# Mutating an antibody Fv against a Chloroflexota cupin

The target, a cupin from Chloroflexota: MPAEAVHTRHQPGTSRPTDDALETLIRAEGVEPHWWSNTGGDRYQLHQHSYHKVLYCAAGSVTFQLPGSGEQILLRPGDRLDLPPGIGHTAFVGRDGVRCVEGWVP

The starting Fv, with heavy (H:) and light (L:) chains each numbered sequentially: VH: QVQLQQSGAELVRPGTSVKVSCKASGYTFTDNTIQWIKQRPGQGLEWIGVIYPGNDLTDYNANFKGKATLTADKSSSIVYMQLSSLTSDDSAVYFCARPLSEKTFYLAYWGQGTTLTVSS VL: DVVMTQTPLSLPVSLGDQASISCSSSQSLELYEDVTALHWYLQKPGQSPKLLIYKVSNRDSGVPDRFSGSGSGTYFTLKISRVEAEDLGVYFCSQDLQVQRTFGGGTKLEIK

Folding the sequences together gives this model.
């Protein structure tokens, strides 16, 4: 089931979606985009969500860490991450900060 | 001001269980994790585990799976650590601690410690 | 698990001496791009550990400038330029690359 598996998709190295393109991709999931940004070196403490998070990196970088599997997932501009409900994760933000857009799929 | 106030010292018998509390104040309880650390006499520090009170997500050091159970009571802003099947190896001081902010990992706020003595 | 090795275990000093404590890790403590997950704590007798230095070299609020941290990768050093009585206690290095953190075995700074 897609909601039970962490999934990533990397943007081709020769193109980056615009903010409008990323919002379109989020709305295609049937949900509204929510933008956020963080300062370089920020770390999100362990948490989880009750929804399926669809996340795109728009600028900068962020790395997600999954303590259950030990997996680390770097997102650069254009990259997508799918976090199923109930997947515990932490994250750290690259030195130049990050700007992301996400959708909360029920 | 952020404070972590721990329950008092415990003297217990082997084979029993004990529940240590850590009362948090001075911040929004559900916005930060609470970590637990063990220190045996004359020994270093060993991480036990973490709880995120926002939705009770926990993670444990493999050495403490089955030994320690972390829970949170959002109405009182208290985190509990239950230690089961106590042996003399569980005699230690136990600390709760919290990162500086929701965007950091390093532990800036520490409880005063709870001494546990397991004695027949 | 990331193993942290601290030397020396005991460091007897006279007041006013320079002190140096080493910490090594079984793997690099670098997070992405110049962020290093290495911190130092001081535990004075009868007290809880207190944060001293975070991210290798940043002193916590109120920590005197006689404390300095340095290093990268897998090897780190804490220095005290002129030891004072209030500096006595046990120093721990710690890594938090991921959720599970680990600590060095501690270095007891004590008077000769």
């Amino acid at each position: 089931m897609p909601a039970e598996a962490v999934h990533t998709r990397h943007q081709p190295g020769t193109s980056r979606p615009t903010d409008d393109a990323l919002e379109t991709l989020i709305r295609a999931e049937g949900v509204e985009p929510h933008w956020w940004s963080n300062t370089g070196g920020d770390r999100y403490q362990l948490h989880q969500h009750s929804y399926h998070k669809v996340l795109y990196c728009a600028a900068g970088s962020v790395t997600f860490q999954l303590p259950g599997s030990g997996e680390q997932i770097l997102l650069r501009p254009g990259d997508r991450l799918d976090l199923p409900p109930g997947i515990g994760h932490t994250a750290f933000v690259g030195r130049d900060g990050v700007r992301c857009v996400e959708g909360w799929v029920p | 001001q952020v404070q972590l106030q721990q329950s008092g010292a415990e003297l217990v018998r082997p084979g029993t269980s004990v529940k240590v509390s850590c009362k948090a104040s001075g911040y929004t309880f559900t916005d930060n994790t609470i970590q637990w650390i063990k220190q045996r006499p004359g020994q270093g520090l060993e991480w036990i585990g973490v709880i995120y009170p926002g939705n009770d997500l926990t993670d444990y050091n493999a050495n403490f799976k089955g030994k320690a159970t972390l829970t949170a009571d959002k109405s009182s802003s208290i985190v509990y650590m239950q230690l089961s099947s106590l042996t003399s190896d569980d005699s230690a001081v136990y600390f709760c601690a919290r990162p500086l902010s929701e965007k950091t990992f390093y532990l800036a706020y520490w409880g005063q410690g709870t001494t546990l003595t397991v004695s027949s | 698990d990331v193993v942290m090795t601290q030397t020396p275990l005991s460091l007897p000093v006279s007041l006013g001496d320079q002190a140096s404590i080493s910490c090594s890790s079984s793997q690099s403590l670098e997070l992405y791009e110049d962020v290093t997950a290495l911190h130092w704590y001081l535990q004075k007798p009868g007290q809880s550990p207190k944060l001293l230095i975070y991210k290798v070299s940043n002193r916590d609020s109120g920590v005197p400038d006689r404390f300095s941290g340095s290093g990268s990768g897998t090897y780190f050093t804490l220095k005290i330029s002129r030891v004072e009585a209030e500096d006595l206690g046990v120093y721990f290095c710690s890594q938090d690359l991921q959720v599970q953190r680990t600590f060095g075995g501690g270095t007891k700074l004590e008077i000769k």

All structures and effects described here are computational predictions of the interface, not measurements.

## 1. H:N32T and H:T104E

H:Asn32 in CDR-H1 hydrogen-bonds to target Gln45, while H:Thr104 in CDR-H3 only grazes Arg43 and Gln45. Introduced into the starting design, the two mutations produce a predicted loss in binding. H:Glu104 gains a backbone hydrogen bond to Gln45, but H:Thr32 and neighboring H:Thr33 lose their bonds to it. That disruption may be the cost, though neither mutation is tested alone.

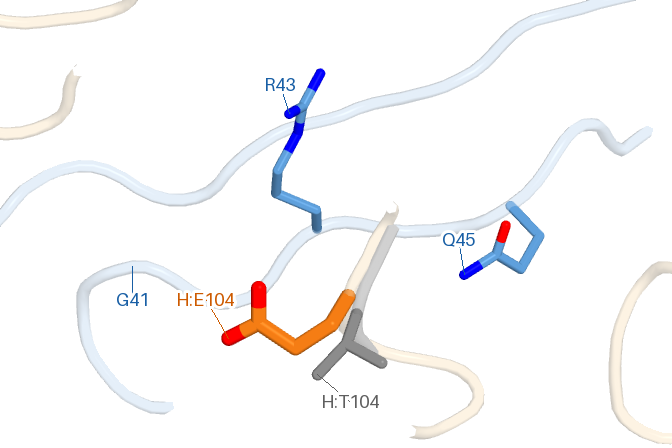
H:T104E beside target Gly41, Arg43 and Gln45, with the old side chain gray, the new one orange and target residues blue. In every panel, a dashed line is a polar contact in that particular model; the text counts only contacts that most of the models share.

## 2. L:L97R

L:Leu97 in CDR-L3 hydrogen-bonds through its backbone to target Arg43 and Gln65. Carrying L:L97R, the binder is predicted to be impaired relative to the starting design. The backbone bonds survive, but the salt bridge from L:Asp34 to target Arg95 goes. An added positive charge probably suits this arginine-bearing surface poorly.

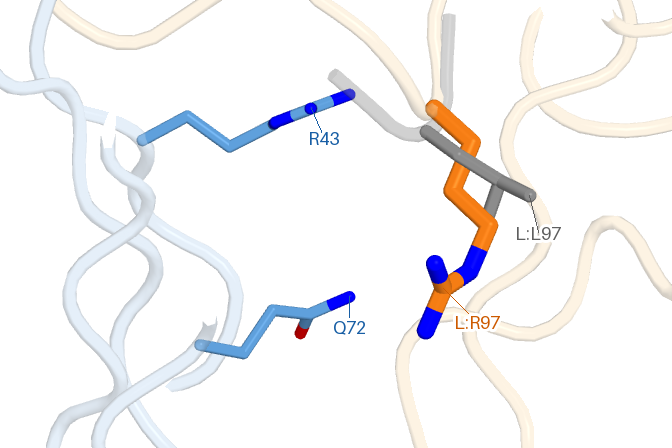
L:L97R with target Arg43 and Gln72.

## 3. H:S101D and H:F105Y

In CDR-H3, the backbone of H:Ser101 bonds to target Gln45, and H:Phe105 lies against Arg43, Tyr44, Gln45 and Thr90. Together, these mutations are expected to weaken the complex. H:Asp101 keeps the backbone bond, H:Tyr105 adds hydrogen bonds to Thr90 and the Tyr44 backbone, and H:Lys103 gains a salt bridge to Asp42. H:Asn55 stops packing against Gln48, but the contacts offer no clear explanation.

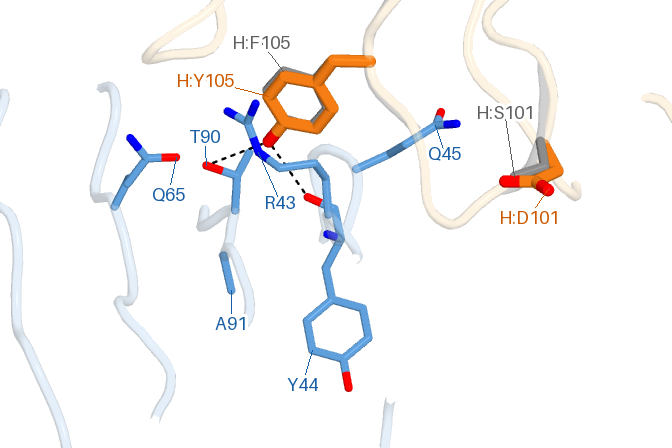
H:F105Y and H:S101D with target Arg43, Tyr44, Gln45, Gln65, Thr90 and Ala91.

## 4. L:V35S and L:Q98T

L:Val35 in CDR-L1 brushes target Gly41, and L:Gln98 in CDR-L3 skims Arg43, Gln65, Gly70 and Gln72. The double mutant is predicted to bind about as well as the starting design, which is retained. L:Ser35 makes no steady contact and L:Thr98 remains peripheral, so there seems to have been little to lose.

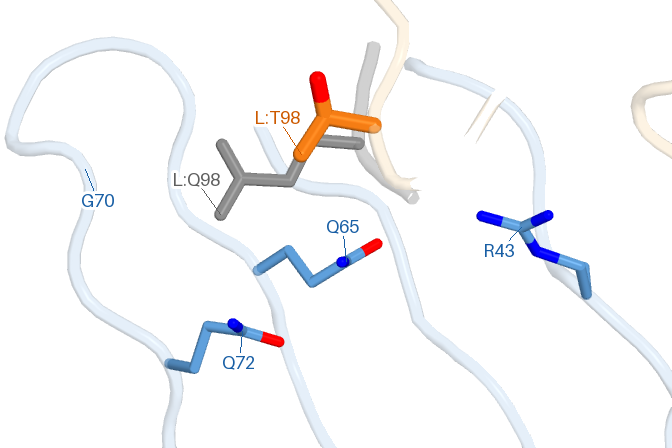
L:Q98T with target Arg43, Gln65, Gly70 and Gln72.

## 5. L:L31E

L:Leu31 in CDR-L1 rests against target Arg43 and Phe92. Introduced into the starting design, L:L31E produces a large predicted loss in binding. The mutant has no reliable pose, so its contacts cannot be read. Glutamate might seem a natural partner for arginine, but the leucine probably supplies nonpolar packing that a carboxylate cannot replace.

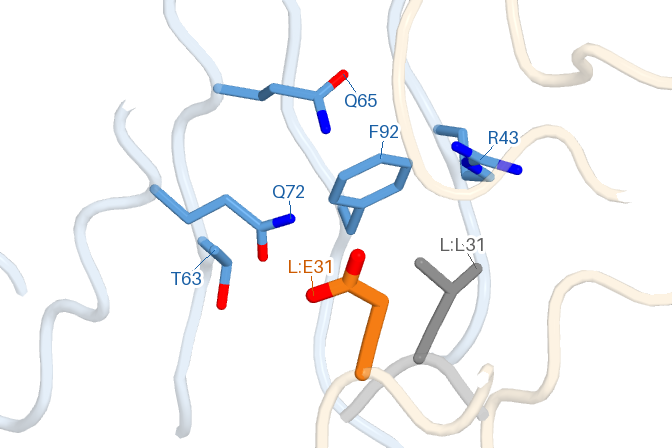
L:L31E with target Arg43, Thr63, Gln65, Gln72 and Phe92.

## 6. H:L57I

H:Leu57 in CDR-H2 covers the target loop residues Leu46, His47 and Gln48. Carrying H:L57I, the binder is improved in predicted binding and becomes the best design so far. Isoleucine keeps those contacts and also reaches Gly88, although L:Val99 slips off Leu46. Branching nearer the backbone may fit this loop surface more closely.

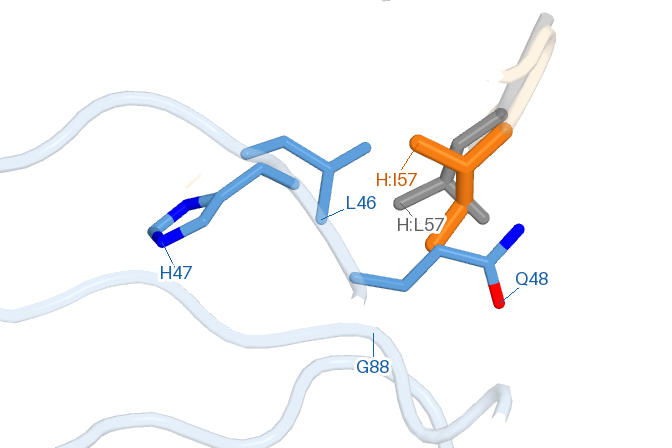
H:L57I with target Leu46, His47, Gln48 and Gly88.

## 7. H:F105Y and L:V99Y

H:Phe105 sits against target Arg43, Tyr44, Gln45 and Thr90, and L:Val99 in CDR-L3 touches Pro67. The paired tyrosines are expected to weaken the complex relative to the best design so far. H:Tyr105 bonds to the Tyr44 backbone and L:Tyr99 extends to Thr90, but H:Asn32, H:Thr33 and H:Pro99 each lose a contact with Gln45. Two larger side chains meeting at Thr90 may disturb the fit nearby.

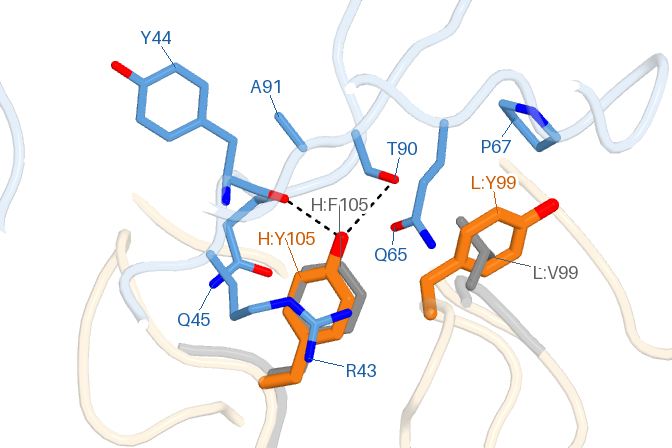
H:F105Y and L:V99Y with target Arg43, Tyr44, Gln45, Gln65, Pro67, Thr90 and Ala91.

## 8. L:L31V

L:Leu31 spans target Arg43 and Phe92. The L:L31V mutant is predicted to bind far worse than the best design so far. Valine still touches Phe92 but no longer reaches Arg43. Taken with the glutamate result, this suggests that the site needs both leucine's nonpolar character and its length.

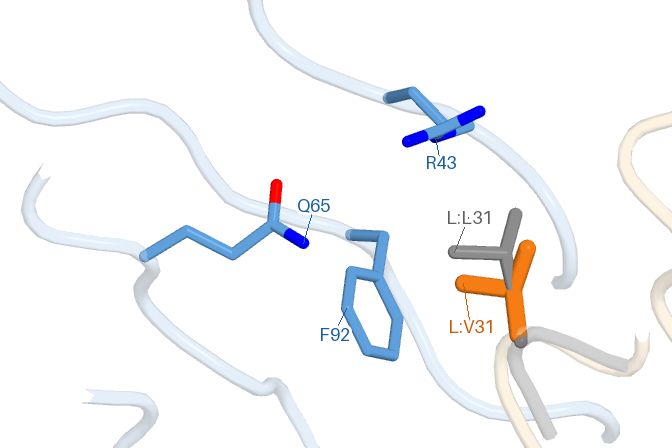
L:L31V with target Arg43, Gln65 and Phe92.

## 9. H:Y52N

H:Tyr52 in CDR-H2 leans on target His47. Introduced into the best design so far, H:Y52N produces a predicted gain in binding and is carried forward. Asparagine trades that packing for a hydrogen bond to the Leu46 backbone, while H:Asn55 and H:Thr104 gain backbone bonds to Gln48 and Gln45, respectively. The smaller side chain plausibly lets the heavy chain settle against this loop.

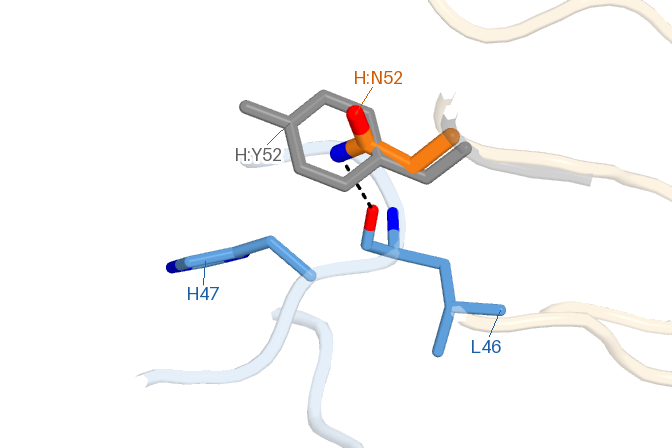
H:Y52N with target Leu46 and His47.

## 10. L:Q98Y

L:Gln98 lies at the edge of the interface, lightly touching target Arg43, Gln65 and Gln72. Carrying L:Q98Y, the binder is predicted to be impaired relative to the best design so far. Tyrosine makes the same faint contacts, which leaves the loss unexplained.

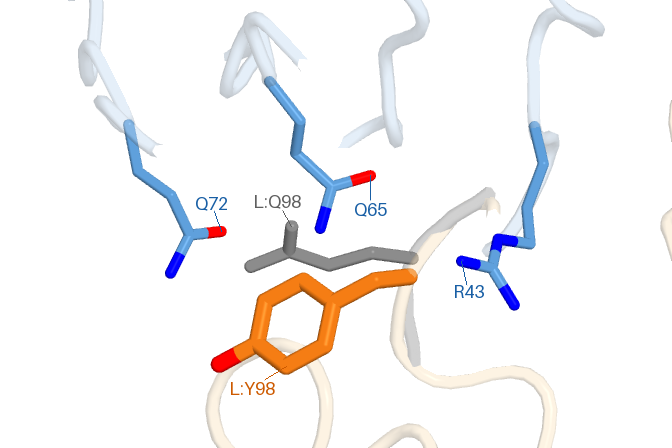
L:Q98Y with target Arg43, Gln65 and Gln72.

## 11. L:L97I

L:Leu97 engages target Arg43 and Gln65 through its main chain. L:L97I is expected to leave the complex essentially unchanged, and leucine stays. Isoleucine preserves the backbone bonds, as arginine did, but adds no charge, which may be why it is tolerated.

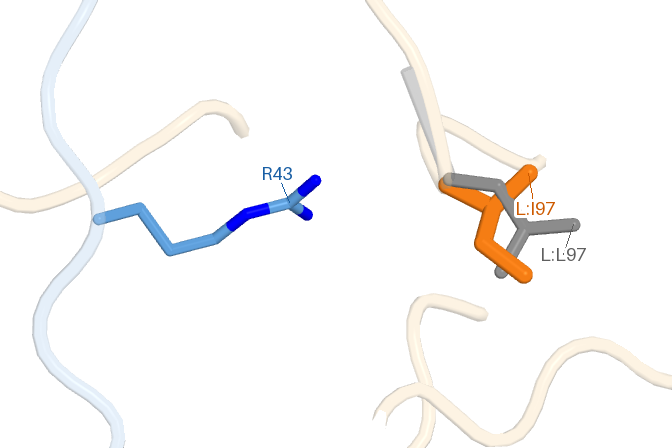
L:L97I with target Arg43.

## 12. H:F105Y

H:Phe105, nestled among target Arg43, Tyr44, Gln45 and Thr90, is now mutated alone. The H:F105Y mutant is expected to bind less well than the best design so far. Tyrosine hydrogen-bonds to Thr90 and the Tyr44 backbone but no longer packs against Tyr44. Every mutant carrying it shows a predicted loss, suggesting that the new bonds do not repay the cost of accommodating and desolvating a hydroxyl.

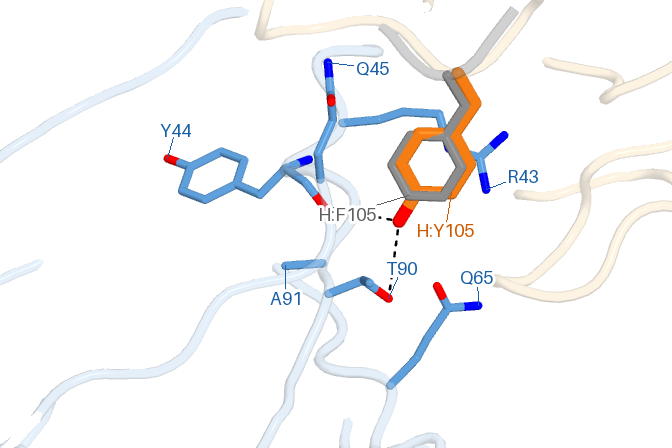
H:F105Y with target Arg43, Tyr44, Gln45, Gln65, Thr90 and Ala91.

## 13. H:K103F and L:Y32D

H:Lys103 in CDR-H3 lies against target Asp42 and pairs backbone to backbone with Arg43. L:Tyr32 in CDR-L1 covers Phe92, Gly94 and Arg95. Introduced into the best design so far, the mutations produce a predicted gain in binding, and both are kept.

H:Phe103 retains the lysine's contacts and adds packing against Tyr44. L:Asp32 leaves Phe92 and Gly94 but stays against Arg95 and bonds to its backbone, while L:Val35 settles onto Gly41 and Arg95. Aromatic packing and extra negative charge near an arginine could each help, and their contributions cannot be separated.

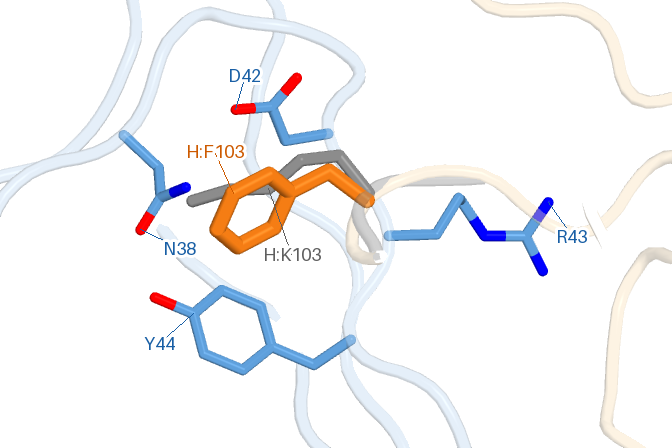
H:K103F with target Asn38, Asp42, Arg43 and Tyr44.

## 14. H:F103Y and H:T104S

H:Phe103 contacts target Asp42, Arg43 and Tyr44, and the backbone of H:Thr104 bonds to Gln45. Carrying both mutations, the binder is about unchanged in predicted binding, so neither is adopted. H:Tyr103 additionally reaches Asn38, and H:Ser104 keeps the Gln45 bond. The ring and main chain, both preserved, probably do most of the work.

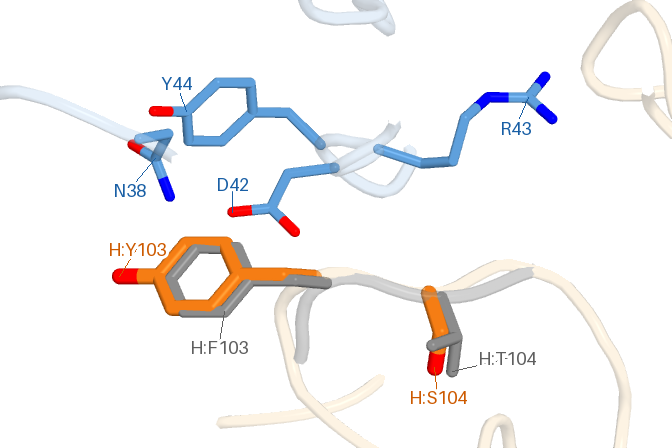
H:F103Y and H:T104S with target Asn38, Asp42, Arg43 and Tyr44.

## 15. L:D96N

L:Asp96 in CDR-L3 holds target Arg43 with a salt bridge and a backbone hydrogen bond. L:D96N is expected to weaken the complex greatly. Asparagine keeps the backbone bond but loses the salt bridge, and the H:Thr104 bond to Gln45 also goes. Since the two side chains have nearly the same shape, charge is the likely difference.

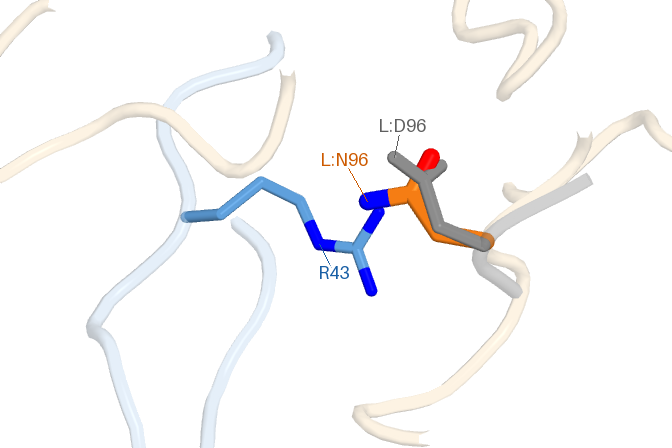
L:D96N with target Arg43.

## 16. L:D96S

The same L:Asp96, ion-paired with target Arg43, now becomes serine. This mutant is predicted to bind worse than the best design so far. Serine keeps the backbone bond and adds a side-chain hydrogen bond to Arg43, perhaps why it suffers less than asparagine. The salt bridge is still missing, however, and L:Asp32 shifts from Arg95 to Phe92.

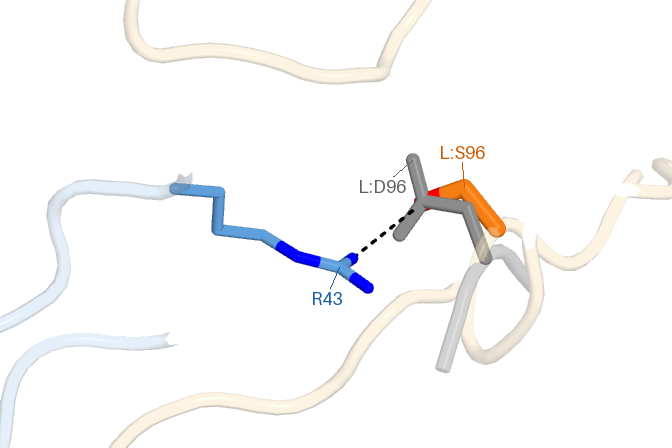
L:D96S with target Arg43.

## 17. H:S101D

H:Ser101 bonds to target Gln45 through its backbone. Introduced into the best design so far, H:S101D produces no net change in predicted binding and is not kept. Aspartate makes the same bond, so the side chain seems to matter little. This also points to H:F105Y as the likelier liability in mutant 3.

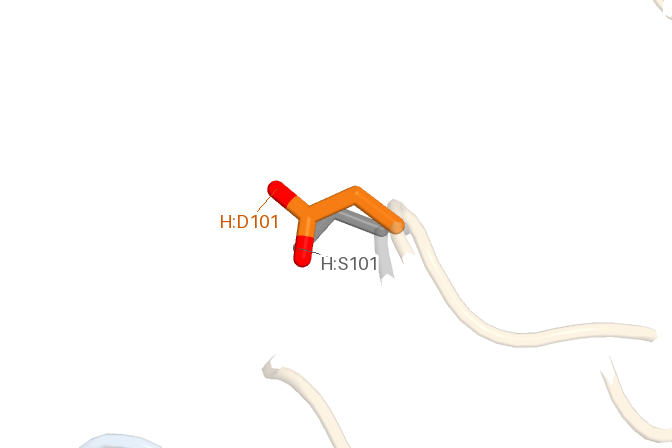
H:S101D, with no target residue close enough to be drawn.

## What this target wants from a binder

The best design overall is mutant 13, which carries H:Y52N, H:L57I, H:K103F and L:Y32D. It has a confidently modelled interface and is predicted to bind far better than the starting Fv.

Its sequence: VH: QVQLQQSGAELVRPGTSVKVSCKASGYTFTDNTIQWIKQRPGQGLEWIGVINPGNDITDYNANFKGKATLTADKSSSIVYMQLSSLTSDDSAVYFCARPLSEFTFYLAYWGQGTTLTVSS VL: DVVMTQTPLSLPVSLGDQASISCSSSQSLELDEDVTALHWYLQKPGQSPKLLIYKVSNRDSGVPDRFSGSGSGTYFTLKISRVEAEDLGVYFCSQDLQVQRTFGGGTKLEIK

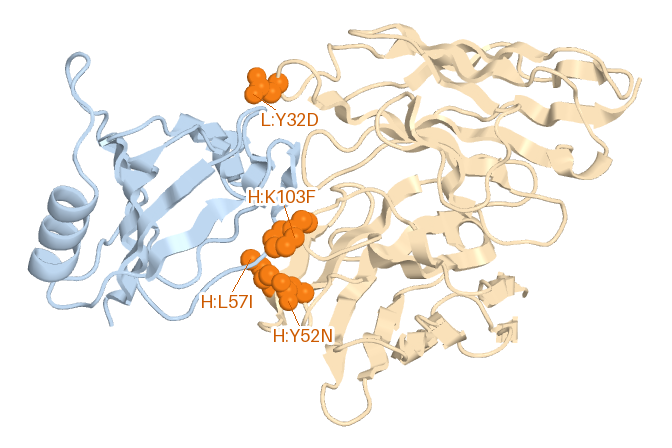
The whole final complex, with the target pale blue, the binder pale orange and side chains that differ from the start as orange spheres.

The predictions favor a binder that grips the target from Asp42 to Gln48. Arg43 wants a carboxylate at L:96 and a leucine at L:31 that also reaches Phe92. Gln45 is held by hydrogen bonds from H:Asn32, H:Thr33 and the CDR-H3 backbone, with phenylalanine at H:105 packed alongside. The Leu46 to Gln48 loop prefers a small hydrogen-bonding asparagine at H:52 and isoleucine at H:57.

An aromatic ring at H:103 against Tyr44 and aspartate at L:32, joining L:Glu33 and L:Asp34 around Arg95, are favored as a pair. Positions that bind through their backbone allow some latitude, such as aspartate at H:101 or isoleucine at L:97.

The predictions argue against neutralizing L:96, shortening or charging L:31, placing arginine at L:97, and putting tyrosine at H:105 or L:98. Extra hydrogen bonds alone are no guarantee of better predicted binding.